# Nanobody design against a Streptomyces DUF4873 domain-containing protein

Target, a DUF4873 domain-containing protein from unclassified Streptomyces: MPRHIESDAVLVIDGTEWAVYARVSIFGDGAQVKGWFGSLRSDDLRLERELLNARVAILRMPDGKEGLIRTSDGPSSRRGEVAFTGSGRPPA

Starting nanobody, numbered sequentially along the chain: QVQLVESGGGLVQAGGSLRLSCAASGATSGIYAYTWFRQAPGKEREFVAAVIVTFGITTYLPSVKGRFTISRDNAKNTVYLQMSSLKPEDTAVYYCGGIKLDPEDPAKIYIYWGQGTQVTVSS

Structure prediction before any mutation:
Amino acid sequence: MPRHIESDAVLVIDGTEWAVYARVSIFGDGAQVKGWFGSLRSDDLRLERELLNARVAILRMPDGKEGLIRTSDGPSSRRGEVAFTGSGRPPA
Amino acid sequence: QVQLVESGGGLVQAGGSLRLSCAASGATSGIYAYTWFRQAPGKEREFVAAVIVTFGITTYLPSVKGRFTISRDNAKNTVYLQMSSLKPEDTAVYYCGGIKLDPEDPAKIYIYWGQGTQVTVSS
């Protein structure tokens, strides 16, 4: 079943943790996830630069579930809002 | 309640370009995101790109990043996928999707799919 999750979360970049608000859209049913993507908001303006410099980051939800993400270099991002594409299993 | 119609697919040589269009009609106000998925023969449907309308931001499958661009024309209610540097591995049926969130329960989503448009990349 497709799902959408919005929650406070932790983004881990090269071992450094960042507080974010995550919006995650997940497509697929149960074990057959076809893709997931979303956006992150942070009050720390340095997050976008750090995430763009990293190859991968880990998104950790409040229940401790984790998913691997990559940022997109899309045409624009809003102040503090950064898009991502998930890899592998979602954190749900 | 929302209808999506893809067009622009076809046969193209490797290294070539195509622009896919997705015309949206019906109750299109309140759409949270538009997305492109693709499905190659014998494979599962996979995510390609999305534009999150609420924030005006985009994201891509890593293997198409830098080659594909998703965009939207607000006046025409049309979403595009500009594809360049095409490879035989990009051969698939491409589906446009629209996502609305339930106003009372954002954990519930409504997905609308188009019929798909075939893209074939020859070597």

Every structure and binding outcome here was computed, not measured.

## CDR2 and the neighbouring loops

The takeaway for the first candidate, Y32→G with F55→A, was that predicted binding deteriorated sharply from the starting design. In the binder, Y32 of CDR1 had rested against target H4, and F55 of CDR2 against target R23 and E81. The candidate had no reliable pose. Removing both rings probably cost too much contact surface, and the starting design remained the current lead.

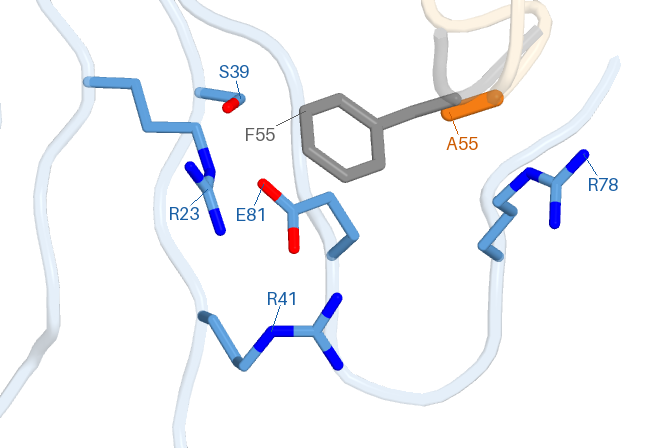
F55→A overlaid on the earlier pose near target R23 and E81, with the old side chain gray, the new one orange and target residues blue. In every panel, a dashed line is a polar contact in that particular model; the discussion ignores those that don't recur across predictions.

With F55→A and I57→M applied, predicted binding was greatly reduced. Binder I57 had lain against the target's S76–S77 loop and strand residue A83. Methionine is similarly hydrophobic but more flexible, and no convincing complex emerged. Losing the F55 ring was common to both candidates so far, which made it a suspect.

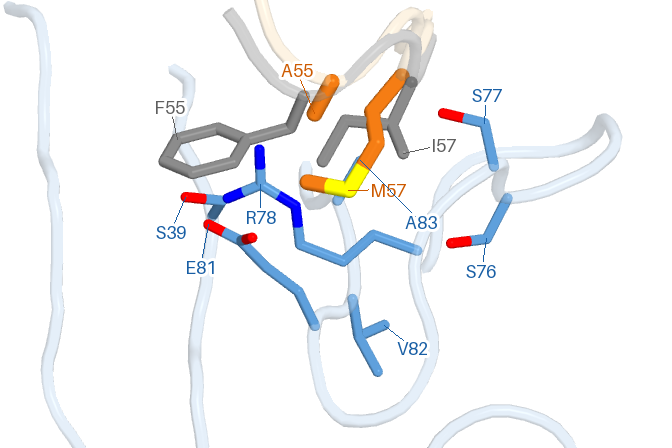
I57→M and F55→A near target S76, S77, E81 and A83.

Carrying T54→Q and T59→Q in CDR2, the binder was expected to bind worse than the current lead. Position 54, previously without a steady contact, gained a backbone hydrogen bond to target S77. T59 had packed against target F37, A83 and F84, and hydrogen-bonded to T85 and the backbones of F84 and T85. The longer Q59 reached target G35, F37 and the backbones of W36 and G86 instead. The binder's framework also lost contacts with target K34 and T85, so the new bonds apparently did not repay the old ones.

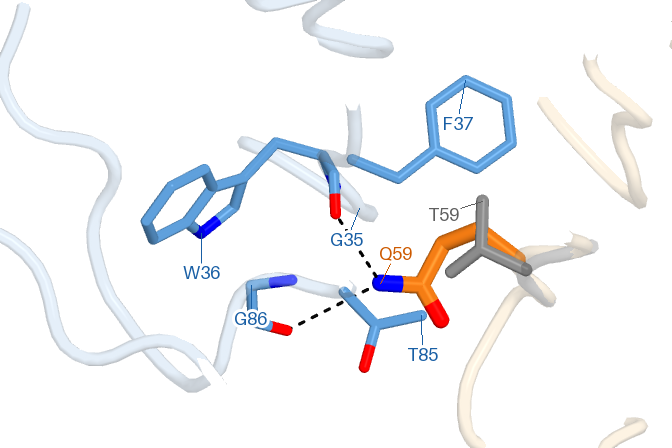
T59→Q near target G35, W36, F37, T85 and G86, with the old binder overlaid on the new pose.

The next candidate paired I57→D with L101→I, and the outcome was a steep decline in modelled binding. The first swap put a charge where a hydrocarbon had met target S76, S77 and A83. The second moved the branch point of a CDR3 side chain that touched target H4. Burying a carboxylate seemed the harsher change, but without a dependable pose the two could not be separated.

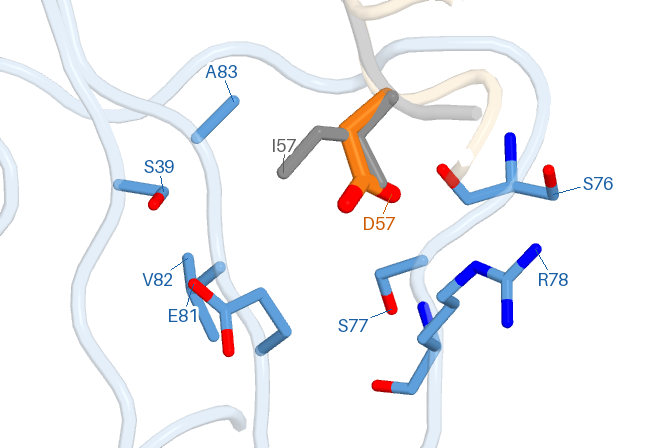
I57→D overlaid on the earlier pose near target S76, S77, E81 and A83.

## The target's N-terminal segment and aromatic patch

For Y32→I with I111→L, the takeaway was a large loss of predicted binding. Binder Y32 had met target H4, while I111 in CDR3 had covered target P2 and F27. The model could not place this candidate with confidence. Exchanging isoleucine for leucine is chemically mild, so losing the tyrosine ring was the likelier cause.

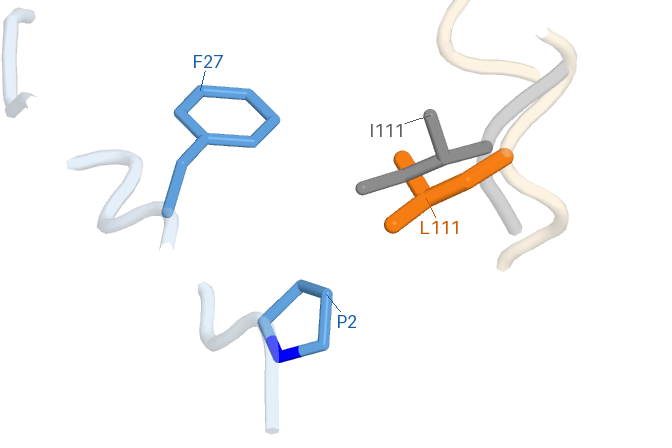
I111→L overlaid on the earlier pose beside target P2 and F27.

With Y32→T and I99→F in place, computed binding fell heavily. I99 in CDR3 had contacted both F27 and F37, an aromatic patch on the target's strands. A phenylalanine may have crowded that patch, while threonine offered much less surface to target H4 than tyrosine had. No trustworthy pose was available to test either idea.

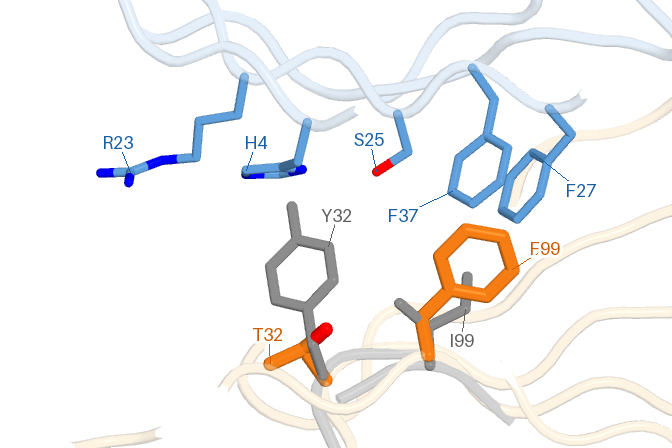
I99→F and Y32→T overlaid on the earlier pose near target H4, F27 and F37.

Carrying F55→M and I99→S, the binder was predicted to bind far worse than the current lead, and its placement was uncertain. Methionine lacked the flat ring that had lain against target R23 and E81. Serine put a small polar group where isoleucine had covered target F27 and F37, plausibly leaving that hydrophobic surface poorly filled.

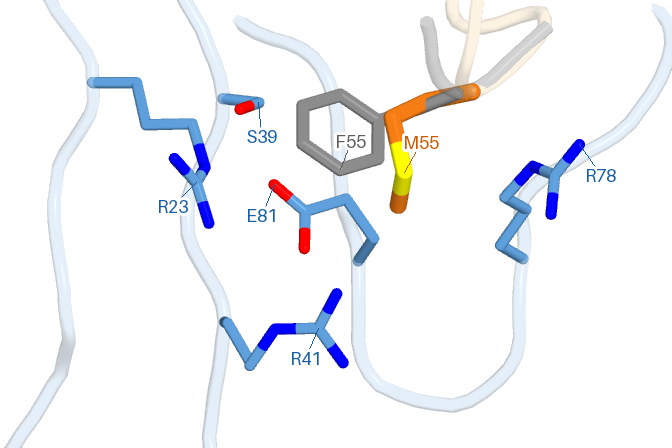
F55→M overlaid on the earlier pose near target R23 and E81.

Another candidate combined I57→V with I109→F, and predicted binding dropped sharply. Valine shortened the side chain facing target S76, S77 and A83. Phenylalanine enlarged a CDR3 residue that already touched target P2, R3 and H4. Both positions stayed hydrophobic, so shape may have been the difficulty, although no reliable complex was obtained.

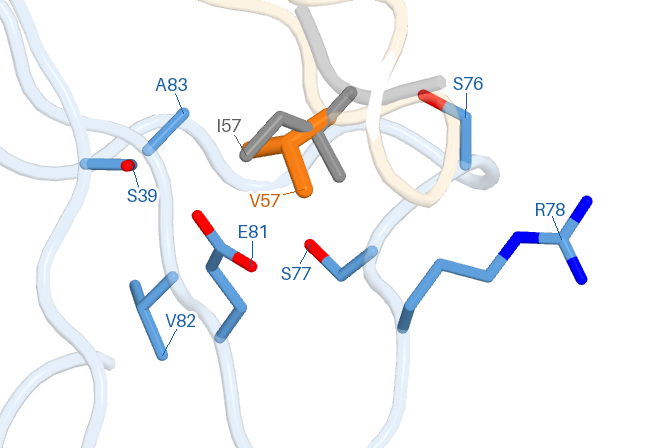
I57→V near target S76, S77 and A83.

The takeaway for A33→D with I109→M was that modelled binding deteriorated greatly, with no settled pose. Binder A33 in CDR1 had sat against target F37, where a carboxylate would probably shed water without finding a partner. Methionine also lengthened the side chain beside target P2, R3 and H4, and either swap could have been responsible.

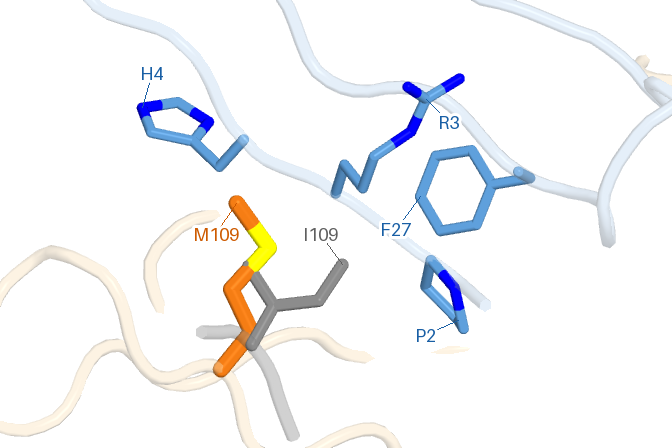
I109→M overlaid on the earlier pose near target P2, R3 and H4.

## The rim of CDR2 and the CDR3 loop

With G56→D and I111→L applied, predicted binding was enhanced, and this candidate became the current lead. Binder position 56 in CDR2 made no steady target contact as either residue. L111 kept the contacts with target P2 and F27, and binder T35 began packing against target F37. Leucine may have seated the binder better, or aspartate may have influenced the loop, but neither was tested alone. The result also cast more suspicion on Y32→I in the earlier pairing with I111→L.

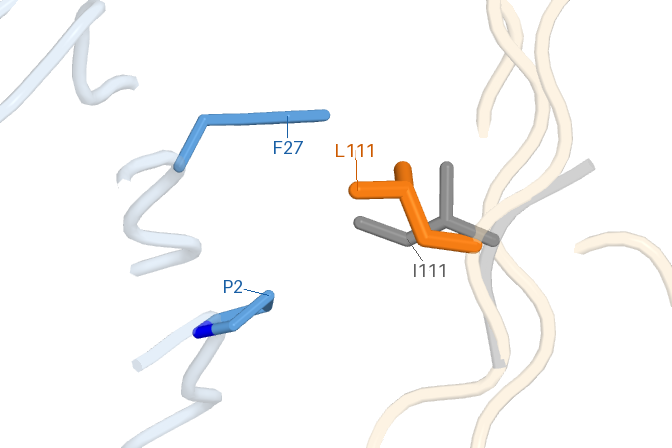
I111→L beside target P2 and F27.

Carrying I52→Q and A107→I, the binder was expected to bind less well than the current lead. I52 in CDR2 had touched target F37 and G38, whereas the polar Q52 kept only F37. Position 107 in CDR3 went from grazing target R3 and H4 to grazing H4 and E6. The pose shifted: binder F47 gained packing on target F27 and K34, and A50 on F27. Meanwhile binder A33 and T35 left target F37, and binder F37 left target F27. The aromatic patch was apparently covered less well in this arrangement.

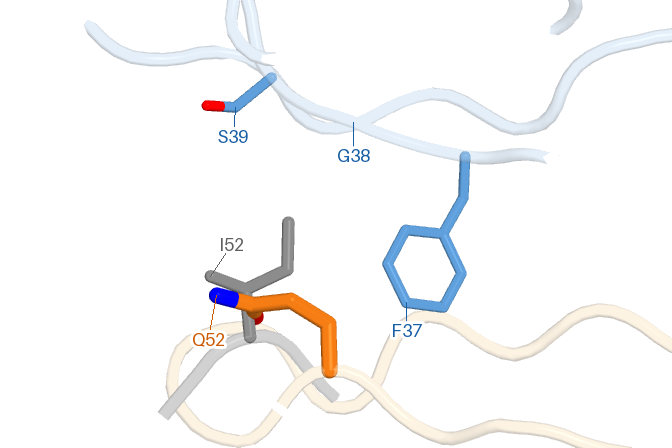
I52→Q near target F37, G38 and S39.

Y32→R and L101→Y were then introduced together, and the outcome was a large decline in computed binding. Both original binder residues had packed against target H4. A flexible cation and a bulkier ring may have spoiled the fit around that histidine, but the model gave no credible pose to inspect.

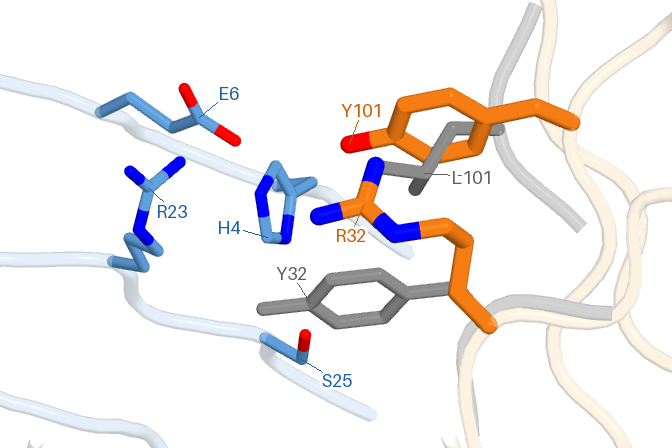
L101→Y and Y32→R overlaid on the earlier pose near target H4, E6 and R23.

For T35→M with P106→A, the takeaway was that predicted binding improved, making this the current lead. In CDR1, T35 had touched only target F37, while the longer M35 spanned F27 and F37, a plausible match between a pliable hydrophobic side chain and two rings. Position 106 in CDR3 only brushed target H4 before and after, though removing proline could have relaxed the loop. Binder E44 also gained a contact with target Q32. The credit could not be divided between the swaps.

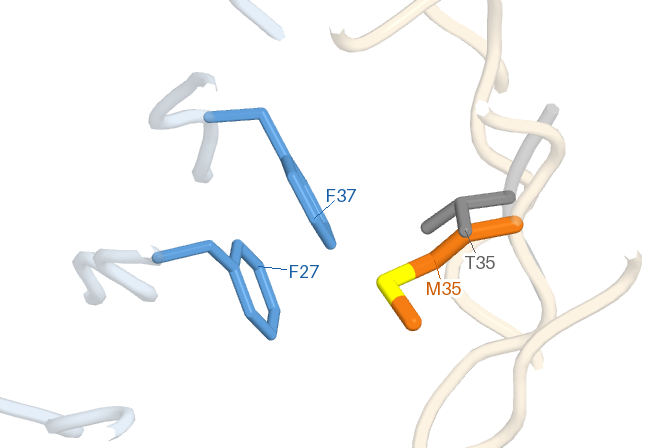
T35→M beside target F27 and F37.

With M35→T and I109→A applied, modelled binding was enhanced, and the candidate took over as the current lead. The restored T35 touched only target F27, so methionine was not essential there. I109 had packed against target P2 and H4, whereas A109 hydrogen-bonded through its backbone to R3. The smaller side chain may have let CDR3 approach more closely. Binder L111 gained target R3, W113 gained F27, and binder F37 gained target G35. These gains came despite losing the E44 contact with target Q32, the F47 backbone bond to target K34, and T59 packing on target F37.

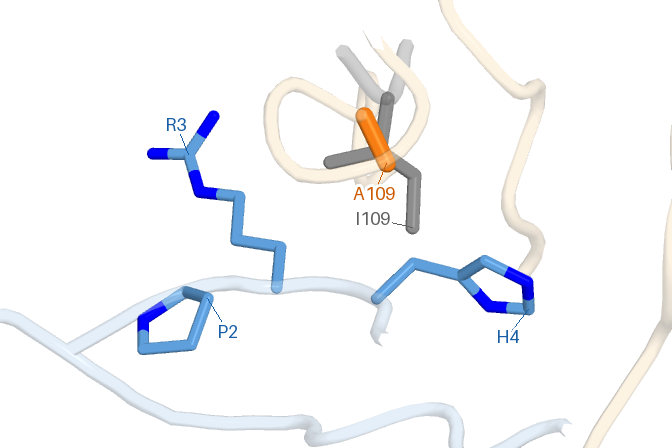
I109→A near target P2, R3 and H4.

## Contacts around target A83, F27 and H4

Carrying I57→F and A107→V, the binder was predicted to bind much worse than the current lead. I57 had fitted against target S77, E81 and A83, while A107 had only skimmed P2, R3 and H4. Both swaps added bulk, and no dependable pose resulted. Smaller, larger, flexible and charged replacements for I57 had now all fared badly, hinting at a shape requirement, though each came with a second swap.

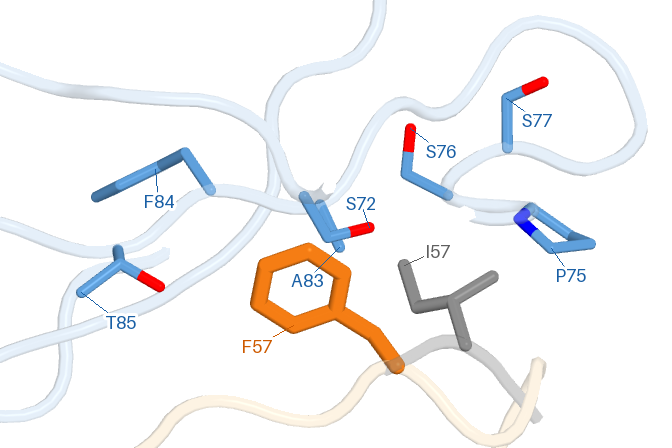
I57→F near target S76, S77, A83 and F84.

A candidate with G97→L and L101→V, both in CDR3, showed a steep decline in predicted binding. G97 had scarcely reached target F27, and L97 packed against it. V101 retained the contact with target H4. However, binder A109 lost its backbone bond to R3, T35 moved from target F27 to F37, and binder F37 left target G35. The F47 bond to target K34 and T59 packing on target F37 returned. Added bulk may have undone the close CDR3 fit, but these contacts did not fully explain so large a loss.

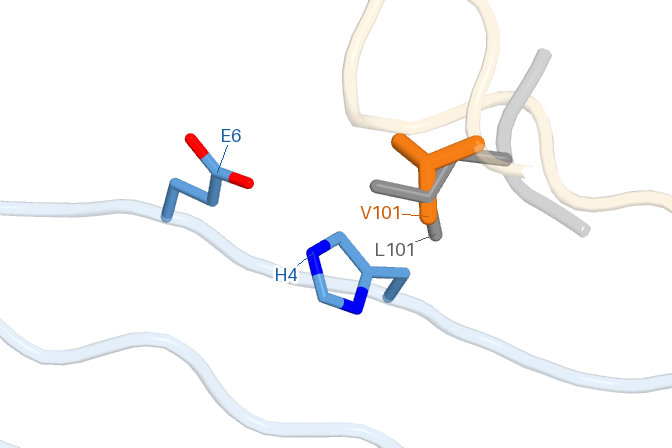
L101→V near target H4 and E6.

The takeaway for L101→D with L111→I was that computed binding deteriorated badly, leaving no reliable pose. Aspartate replaced a hydrophobic contact on target H4 with a charge, possibly unwelcome near target E6. Isoleucine reshaped the side chain that had met target R3 and F27. Because the starting design had docked with I111, the aspartate was the stronger suspect.

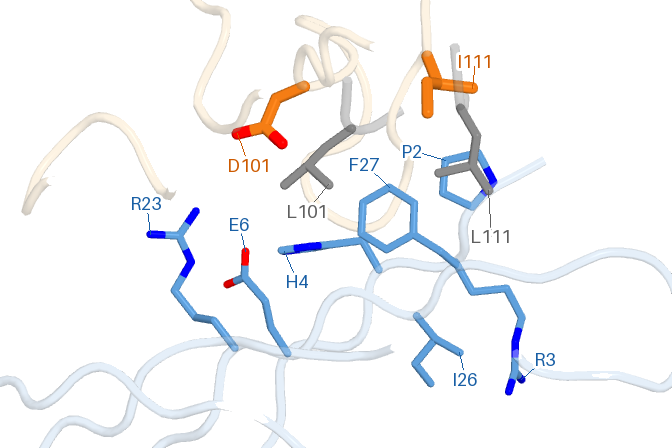
L111→I and L101→D near target R3, H4, E6 and F27.

With Y32→D and G97→R applied, predicted binding was greatly reduced, and the complex could not be modelled with confidence. Aspartate removed the binder's ring from target H4, and arginine placed a long, charged side chain where glycine had just reached target F27. Together with the leucine variant, this suggested that position 97 had little room to spare.

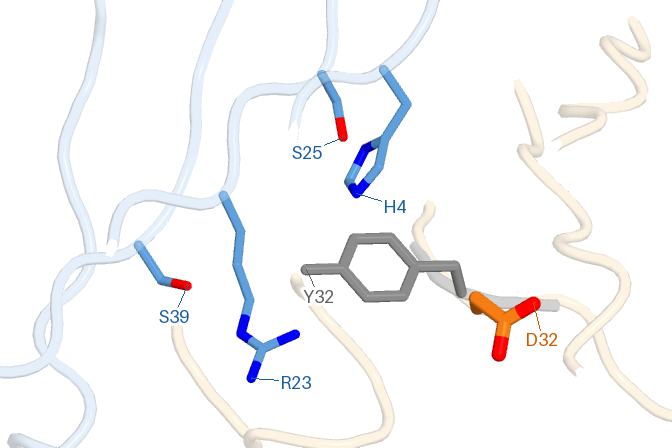
Y32→D overlaid on the earlier pose near target H4, R23 and S25.

Carrying A106→P and A109→F, the binder was expected to bind far worse than the current lead. Position 106 still only grazed target H4. F109 packed against target R3 and H4, but the backbone bond to R3 disappeared. Binder L111 also left R3 and binder F37 left target G35, while T59 regained target F37. The ring may have held CDR3 away from the target, though the restored proline could have contributed.

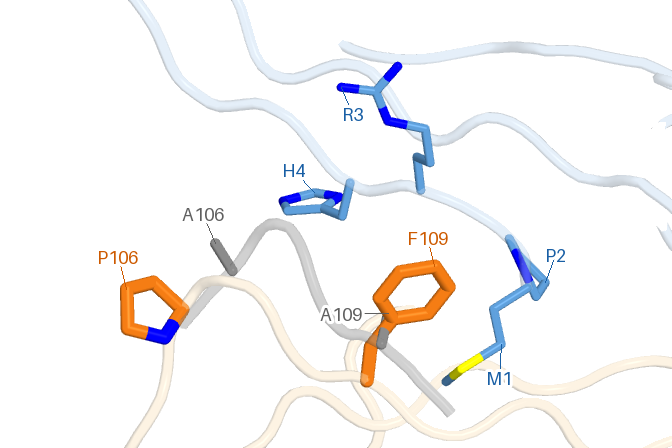
A109→F and A106→P near target P2, R3 and H4.

## The assembled interface

The best design came from the candidate with M35→T and I109→A, and it carried G56→D, P106→A, I109→A and I111→L relative to the start. It was predicted to bind far better than the starting nanobody, with a confidently modelled interface.

Final sequence: QVQLVESGGGLVQAGGSLRLSCAASGATSGIYAYTWFRQAPGKEREFVAAVIVTFDITTYLPSVKGRFTISRDNAKNTVYLQMSSLKPEDTAVYYCGGIKLDPEDAAKAYLYWGQGTQVTVSS

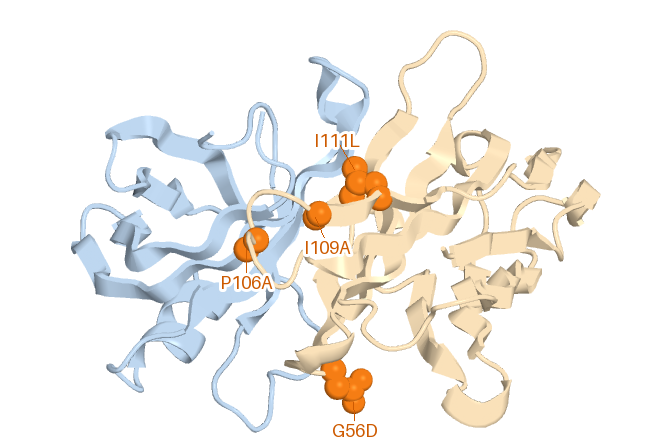
The whole final complex, with the target pale blue, the binder pale orange and side chains that differ from the start as orange spheres.

## What this target wants

The predictions favored hydrophobic cover over the target's two exposed phenylalanines. Binder A33, F47, A50 and I52 met target F37, while binder T35, F37, I99, L111 and W113 met target F27. Candidates that put charges at binder 33 or 97, polar residues at 52 or 99, or extra bulk at 97 or 99 all scored worse.

Along the target's A83–T85 strand, the predictions favored a short hydrogen-bonding threonine at binder 59, supported by the Y60 backbone. Beside it, they favored isoleucine at 57 and the F55 ring against target R23 and E81. Framework P62 and K65 extended the interface to target R70–D73.

At the target's N-terminal segment, the favored arrangement had binder Y32 and L101 against H4, with a small residue at 109 whose backbone could reach R3. Larger side chains at 107 and 109 appeared only in poorer candidates. D56 and A106 accompanied predicted gains without making firm contacts. Since swaps always came in pairs, these preferences are inferences, best supported where several different replacements pointed the same way.